# Substitutions in a minibinder against a PaaI family thioesterase

The target is a PaaI family thioesterase from Hyphomonadaceae.

Target sequence: MTTSDQIQTLPSLTVETDSRASFTSDALDAGALCALSIRAMQAAAAALSGPASAQLVSISHDVTGKPFEGGSAAIDSRTDRQTRTLIFMGAELSSAAGLHIRSTAIFRLDAA

Starting binder sequence: SAEYYYQRVLRLIAEIKANAPEATTRMFLRHFRQVEDIYKRGLEDPEFMASAFKDLVEYAEEILEEAANN

Structure prediction before any mutation:
Amino acid sequence: MTTSDQIQTLPSLTVETDSRASFTSDALDAGALCALSIRAMQAAAAALSGPASAQLVSISHDVTGKPFEGGSAAIDSRTDRQTRTLIFMGAELSSAAGLHIRSTAIFRLDAA
Amino acid sequence: SAEYYYQRVLRLIAEIKANAPEATTRMFLRHFRQVEDIYKRGLEDPEFMASAFKDLVEYAEEILEEAANN
Repeated sequence: MTTSDQIQTLPSLTVETDSRASFTSDALDAGALCALSIRAMQAAAAALSGPASAQLVSISHDVTGKPFEGGSAAIDSRTDRQTRTLIFMGAELSSAAGLHIRSTAIFRLDAA
Repeated sequence: SAEYYYQRVLRLIAEIKANAPEATTRMFLRHFRQVEDIYKRGLEDPEFMASAFKDLVEYAEEILEEAANN
């Protein structure tokens, strides 16, 4: 019996490599997929920044409109460029159904 | 200053469009537009913006150097 309170939570990400995270979930809307993409990129940026903080300062998502109806998905990230003050990062979230979200992000690096 | 380096990036963009591969140009412009939006909206402090545009100048110069060597 389902309770009257239904809390929609995001699945936990499994970090598989420095550039790949994955999850398994029931169906998720585009907003949830964007949030997961950000979490994956933040984890990758934190690994790159080491003791310095990596603060997300810009995010853009292209939503393909392809629904995620459940199962497994992966977020593949890439570091487009790292400078003294910035990380430029992209990521793609996909499943067996194809690409769902393409993202680009800028992280500001501040010394610890 | 941030405005000084911003104007330098704008001039380098014209050279990138003329000399660099299309895919490289598109990627640089995507990153530039994000930094430009932060700047025009005043979302970050001026010292950070100067450093960010200075870094983009260096990035653009590397792109142009590679294009010239091919």

All structures and outcomes here are computed predictions, untested by experiment.

## The helical face and its connecting loop

What happens on changing the binder's aspartate 55 to valine and leucine 56 to arginine?

Prediction: Binding is expected to diminish sharply. In the starting design, the first baseline, these helix 3 residues meet the target in different ways: Asp55 hydrogen-bonds to its Thr83 and Thr85 and pairs with Arg84, while Leu56 rests on Phe88. The variant cannot be placed reliably, and neither substitution can be singled out.

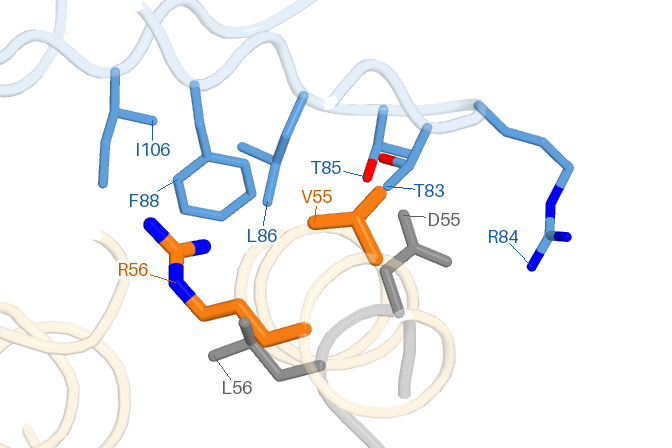
Aspartate 55 to valine and leucine 56 to arginine, overlaid on the baseline pose near target Thr83 and Phe88, with old side chains gray, new ones orange and target residues blue. The close-ups each come from a single predicted structure, whose polar contacts are dashed; a bond that most other predictions lack is treated as absent in the text.

What about glutamine 34 to threonine, in binder helix 2?

Prediction: This diminishes modelled binding and leaves the pose uncertain. Glutamine hydrogen-bonds to target Ser58 and Thr104, and threonine may be too short to reach them.

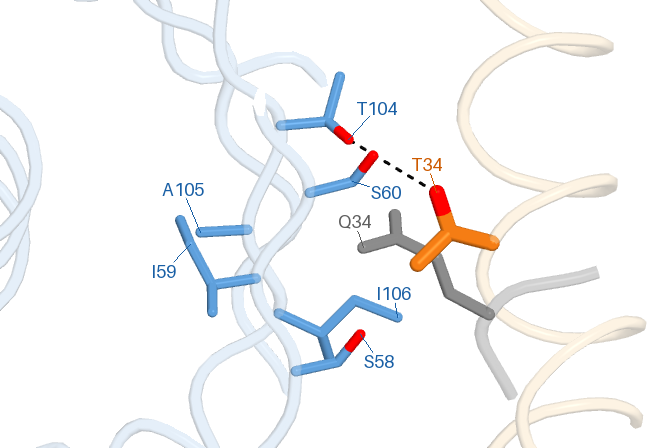
Glutamine 34 to threonine, near target Ser58 and Thr104.

How does the binder fare with aspartate 45 to glutamate, phenylalanine 48 to arginine and tyrosine 59 to glutamate?

Prediction: Computed binding diminishes greatly, with no dependable pose. In the baseline, Asp45 pairs with target Arg108, Phe48 lies against target Leu86 and Arg108, and Tyr59 meets target Arg81. Losing two rings and adding positive charge near Arg108 could both contribute.

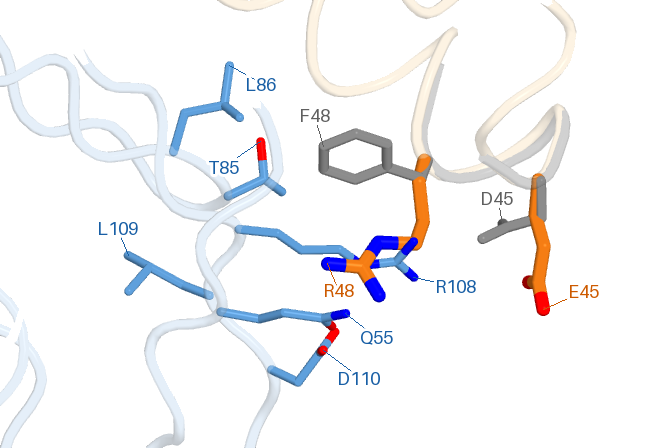
Phenylalanine 48 to arginine and aspartate 45 to glutamate, overlaid on the baseline pose near target Leu86 and Arg108.

And a single substitution in the binder's loop, aspartate 45 to isoleucine?

Prediction: It is predicted to diminish binding. Isoleucine cannot form aspartate's salt bridge with target Arg108, but without a trustworthy pose the cause stays uncertain.

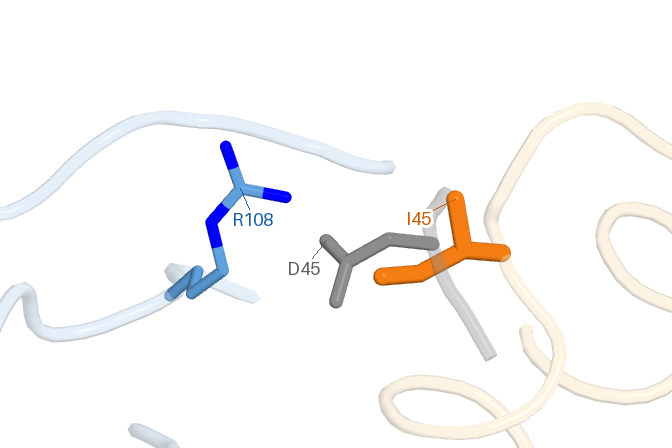
Aspartate 45 to isoleucine, near target Arg108.

## Around the target's Asp80 and Phe88

What does histidine 31 to leucine do in binder helix 2?

Prediction: Modelled binding is about unchanged, and the baseline stays. Histidine hydrogen-bonds to target Asp80 and touches Phe88, while leucine keeps only the Phe88 contact. That hydrogen bond may add little, perhaps because polar groups must shed water to form it.

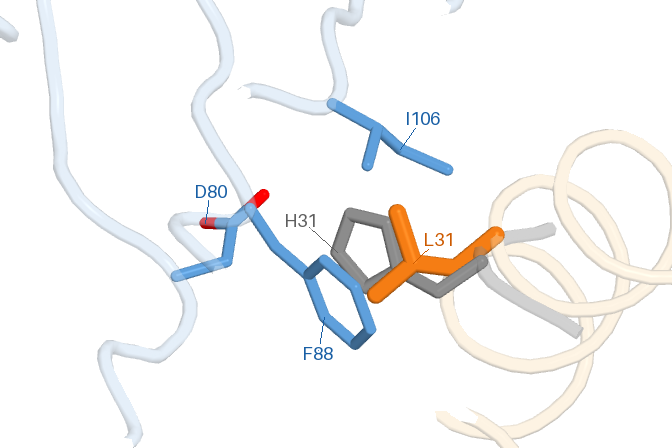
Histidine 31 to leucine, near target Asp80 and Phe88.

What follows from tyrosine 59 to tryptophan, in binder helix 3?

Prediction: The substitution is predicted to boost binding and enters the baseline. Tyrosine touches only target Arg81, whereas tryptophan also reaches Asp80 and Phe88. Its double ring probably helps by covering more of the target's strands.

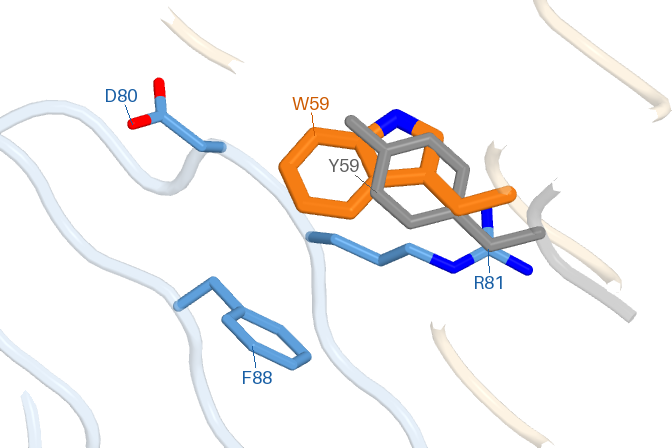
Tyrosine 59 to tryptophan, near target Asp80, Arg81 and Phe88.

With Trp59 in place, what about the binder's histidine 31 to phenylalanine?

Prediction: A large boost in binding is expected, and this variant becomes the baseline. Phenylalanine gives up the hydrogen bond to target Asp80 but still lies against Asp80, Phe88, Met89 and Thr104. No contact is added, so the gain may come from burying a less polar ring.

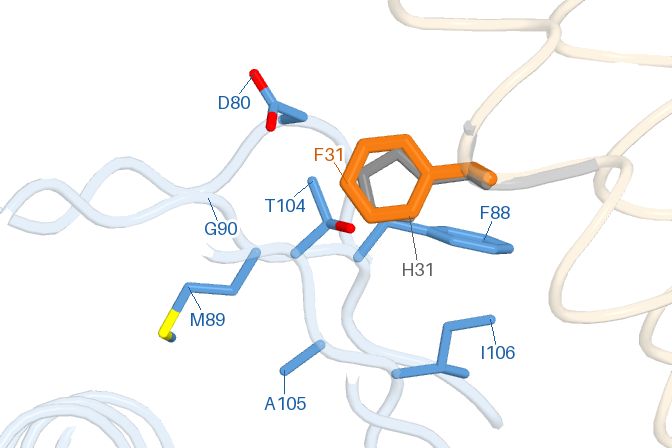
Histidine 31 to phenylalanine, near target Asp80, Phe88, Met89 and Thr104.

## The target's Leu86, Arg108 and strand hydroxyls

What if binder helix 3 is trimmed by changing phenylalanine 48 to alanine?

Prediction: Predicted binding diminishes steeply. The ring lies against target Leu86 and Arg108, while alanine makes no lasting contact, and binder Asp45 loses its salt bridge to Arg108. A methyl group seems too small for this space.

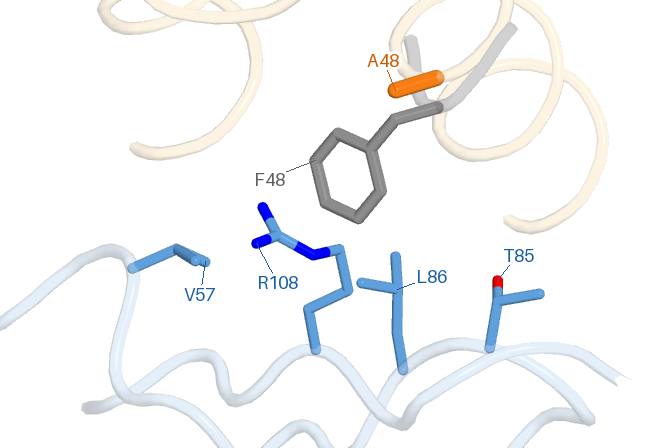
Phenylalanine 48 to alanine, near target Leu86 and Arg108.

How do phenylalanine 48 to valine, aspartate 55 to valine and glutamate 62 to glycine act together in that helix?

Prediction: They are expected to diminish binding greatly. Val48 keeps target Leu86 but misses Arg108, Val55 cannot hydrogen-bond to target Thr83 and Thr85, and Gly62 forfeits the salt bridge with target Arg81. Any of these losses could contribute.

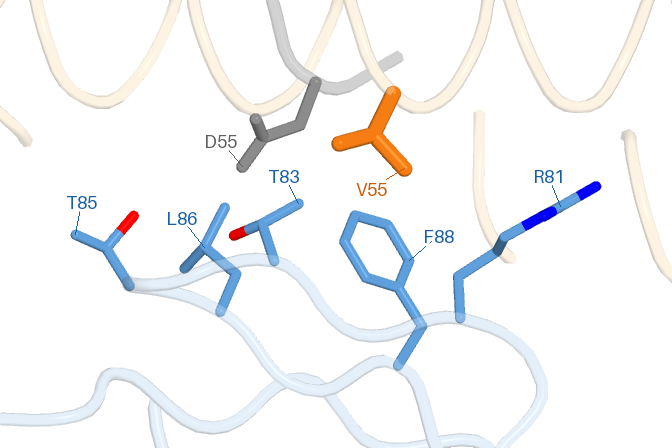
Aspartate 55 to valine, near target Arg81, Thr83 and Thr85.

What comes of the binder's glutamine 34 to leucine with aspartate 45 to serine?

Prediction: The pair diminishes computed binding. Leu34 touches target Ser60, Thr104, Ala105 and Ile106 but lacks glutamine's hydrogen bonds, and Ser45 lets go of target Arg108. This variant alone cannot separate the two effects.

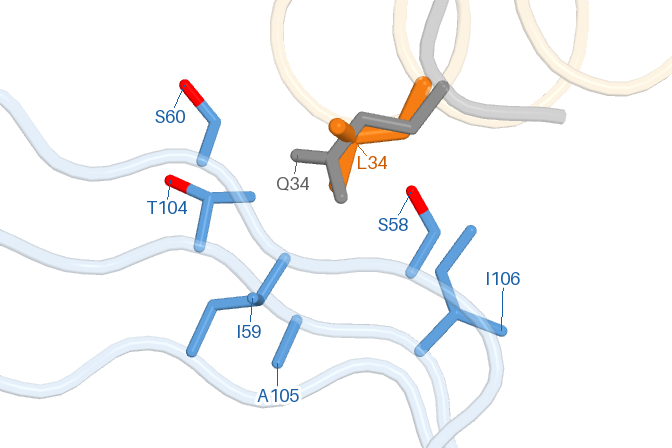
Glutamine 34 to leucine, near target Ser60, Thr104 and Ile106.

What about phenylalanine 48 to valine, alanine 52 to glycine and glutamate 62 to phenylalanine, all in binder helix 3?

Prediction: Binding is predicted to diminish substantially. Val48 loses hold of target Leu86 and Arg108, and Phe62 only grazes target Arg81, where glutamate forms a salt bridge. Gly52, like alanine, hardly reaches target Leu86 and may loosen the helix. Their separate shares are unknown.

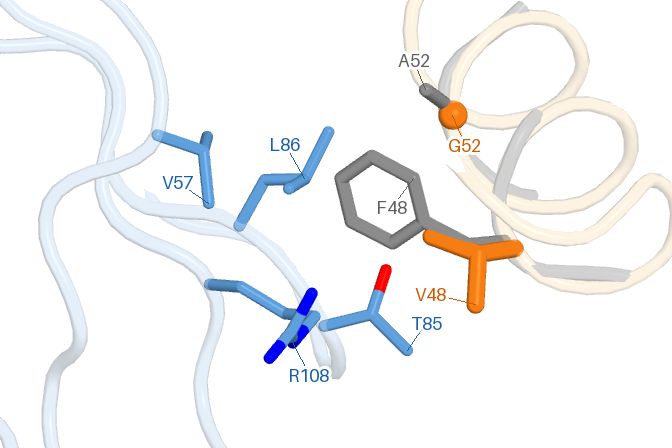
Phenylalanine 48 to valine and alanine 52 to glycine, near target Leu86 and Arg108.

What does the binder's glutamine 34 to leucine do by itself?

Prediction: It too diminishes modelled binding. Leucine fits against target Ser58, Thr104, Ala105 and Ile106, but this apparently fails to repay the lost hydrogen bonds to Ser58 and to Thr104's side chain and backbone.

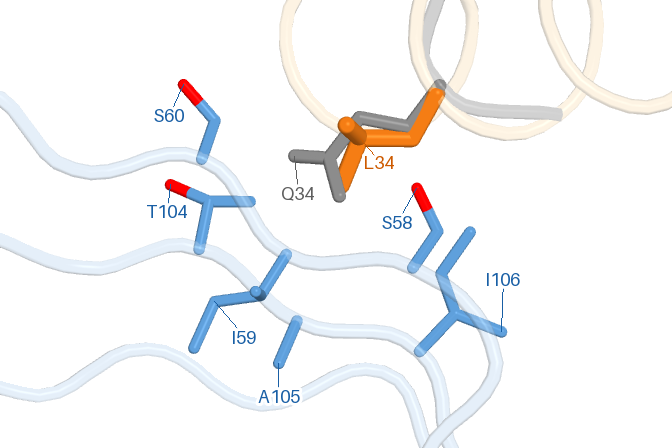
Glutamine 34 to leucine, near target Ser58, Thr104 and Ala105.

And glutamine 34 to asparagine?

Prediction: Expected binding diminishes sharply. Asparagine keeps the amide but is one carbon shorter, and only brushes target Ser58, Ser60, Thr104 and Ile106. Taken with threonine and leucine, this suggests the position needs both reach and hydrogen bonding.

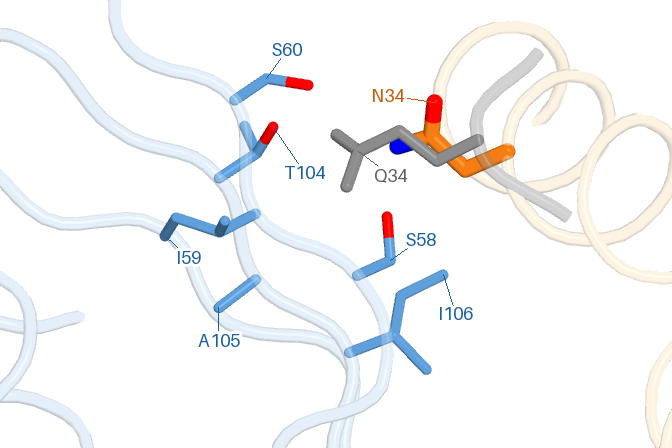
Glutamine 34 to asparagine, near target Ser58 and Thr104.

## The target's central strands and the Val57 edge

How does the binder respond to alanine 23 to proline with glutamate 44 to arginine?

Prediction: Computed binding holds about level, and neither substitution is kept. Position 23, in helix 2, has no lasting target contact either way. In the loop, Arg44 trades a salt bridge with target Arg108 for a nearby like charge, and binder Asp45 loses its bridge too. New packing on target Val57 may compensate, or these bridges may matter little.

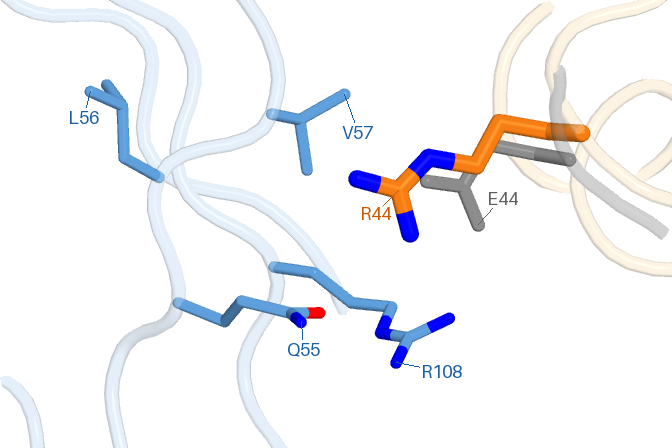
Glutamate 44 to arginine, near target Val57 and Arg108.

What is the effect of phenylalanine 31 to leucine in binder helix 2?

Prediction: It is expected to diminish binding greatly. The ring spans target Asp80, Phe88, Met89 and Thr104, while leucine reaches only Phe88, and binder Arg30 shifts from target Asp62 and Thr104 to Asp80. Leucine roughly matches histidine in the earlier variant, so phenylalanine's advantage probably lies in being both broad and hydrophobic.

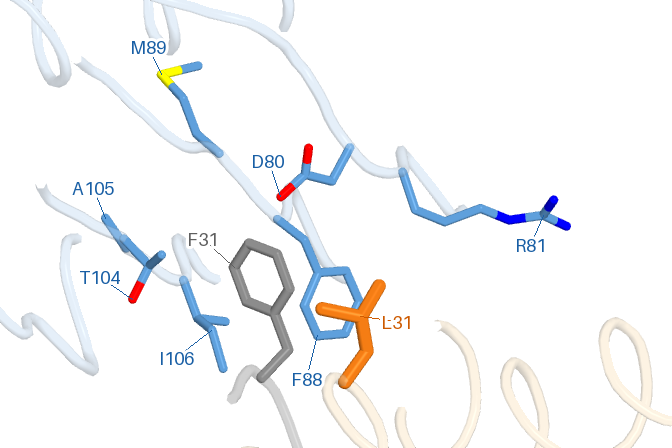
Phenylalanine 31 to leucine, near target Asp80, Phe88 and Thr104.

What happens with the binder's valine 35 to leucine, isoleucine 38 to leucine and glutamate 62 to aspartate?

Prediction: Together they boost predicted binding, and all join the baseline. In helix 2, Leu35 keeps target Phe88 and adds Ile106, while position 38 moves from target Ser58 to Val57. Binder Asp62 preserves the salt bridge with target Arg81. A closer hydrophobic fit is plausible, though no substitution is tested alone.

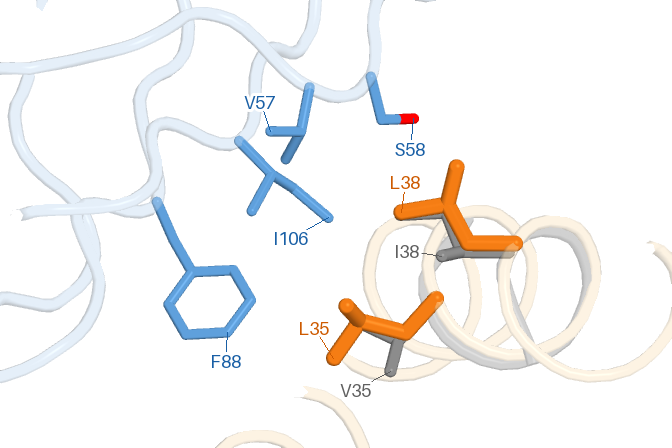
Valine 35 to leucine and isoleucine 38 to leucine, near target Val57, Phe88 and Ile106.

What about the binder's phenylalanine 31 to tyrosine with glutamate 58 to aspartate?

Prediction: Modelled binding gets a boost, and both are carried forward. Tyr31 retains the ring's packing and adds hydrogen bonds to target Asp80 and the backbone of Met89 and Gly90. Position 58 only skims target Arg81 before and after. The new hydrogen bonds offer a possible explanation, but the two substitutions are not separated.

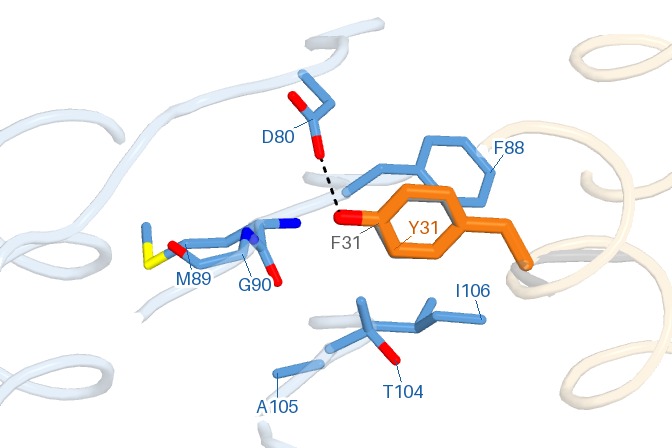
Phenylalanine 31 to tyrosine, near target Asp80, Met89 and Gly90.

What does glutamate 44 to methionine do in the binder's loop?

Prediction: Little change in binding is expected, so glutamate stays. Methionine keeps the contact with target Val57 and drops the salt bridge to Arg108, suggesting that this charge is dispensable.

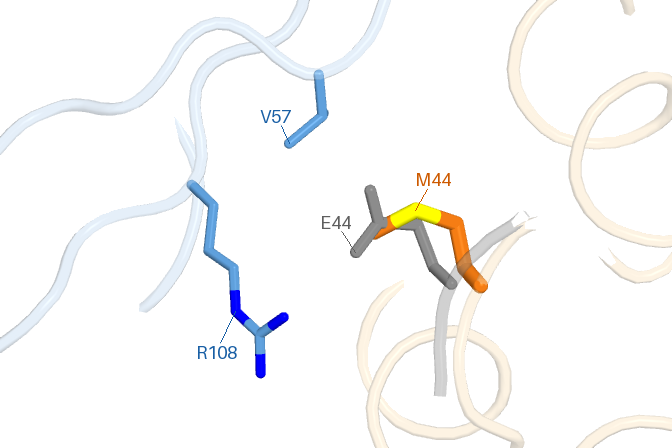
Glutamate 44 to methionine, near target Val57 and Arg108.

How does leucine 56 to histidine fare in binder helix 3?

Prediction: Computed binding is much the same, and the baseline keeps leucine. Both side chains rest on target Phe88, so histidine's ring seems an adequate stand-in. Nearby, binder Asp55 exchanges its hydrogen bond to target Thr83 for a salt bridge with Arg81.

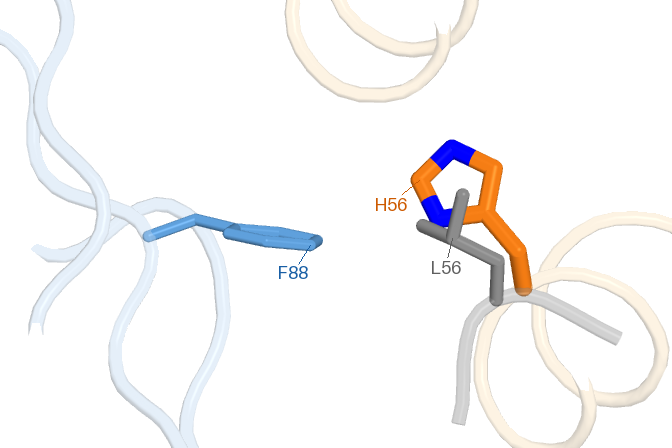
Leucine 56 to histidine, near target Phe88.

## The whole interface

The best design overall carries histidine 31 to tyrosine, valine 35 to leucine, isoleucine 38 to leucine, glutamate 58 to aspartate, tyrosine 59 to tryptophan and glutamate 62 to aspartate. Together these are predicted to boost binding greatly over the start, and the interface is modelled with confidence.

Final binder sequence: SAEYYYQRVLRLIAEIKANAPEATTRMFLRYFRQLEDLYKRGLEDPEFMASAFKDLVDWAEDILEEAANN

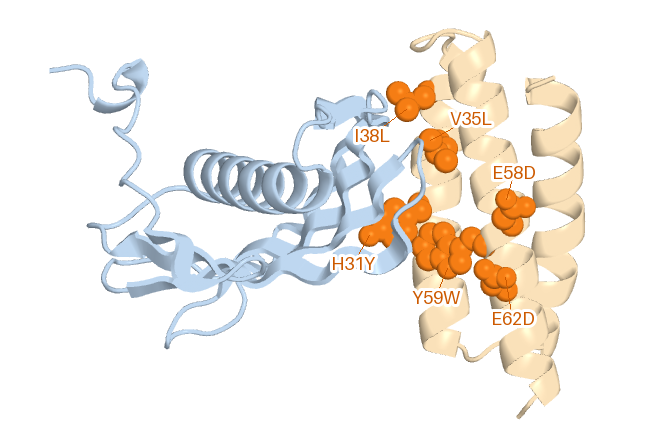
The final complex, with the target pale blue, the binder pale orange and side chains that differ from the start as orange spheres.

What does this target want from a binder?

The predictions favor aromatic rings at three binder positions: phenylalanine or tyrosine at 31 and tryptophan at 59, both against target Asp80 and Phe88, and phenylalanine at 48, against target Leu86 and Arg108. They also favor glutamine at 34, long and polar enough to hydrogen-bond with target Ser58 and Thr104. Leucines at binder positions 35 and 38 appear to suit target Val57, Phe88 and Ile106, although they, like Tyr31, are supported only by combined substitutions.

Binder position 44 tolerates arginine or methionine, and 56 accepts histidine. The predictions argue against shrinking Phe48, putting leucine or histidine at 31, shortening Gln34 or making it nonpolar, and placing isoleucine at 45. Variants that remove the acid at binder position 55 or 62 also fare poorly, but always alongside other substitutions, so keeping those acids is a more tentative preference.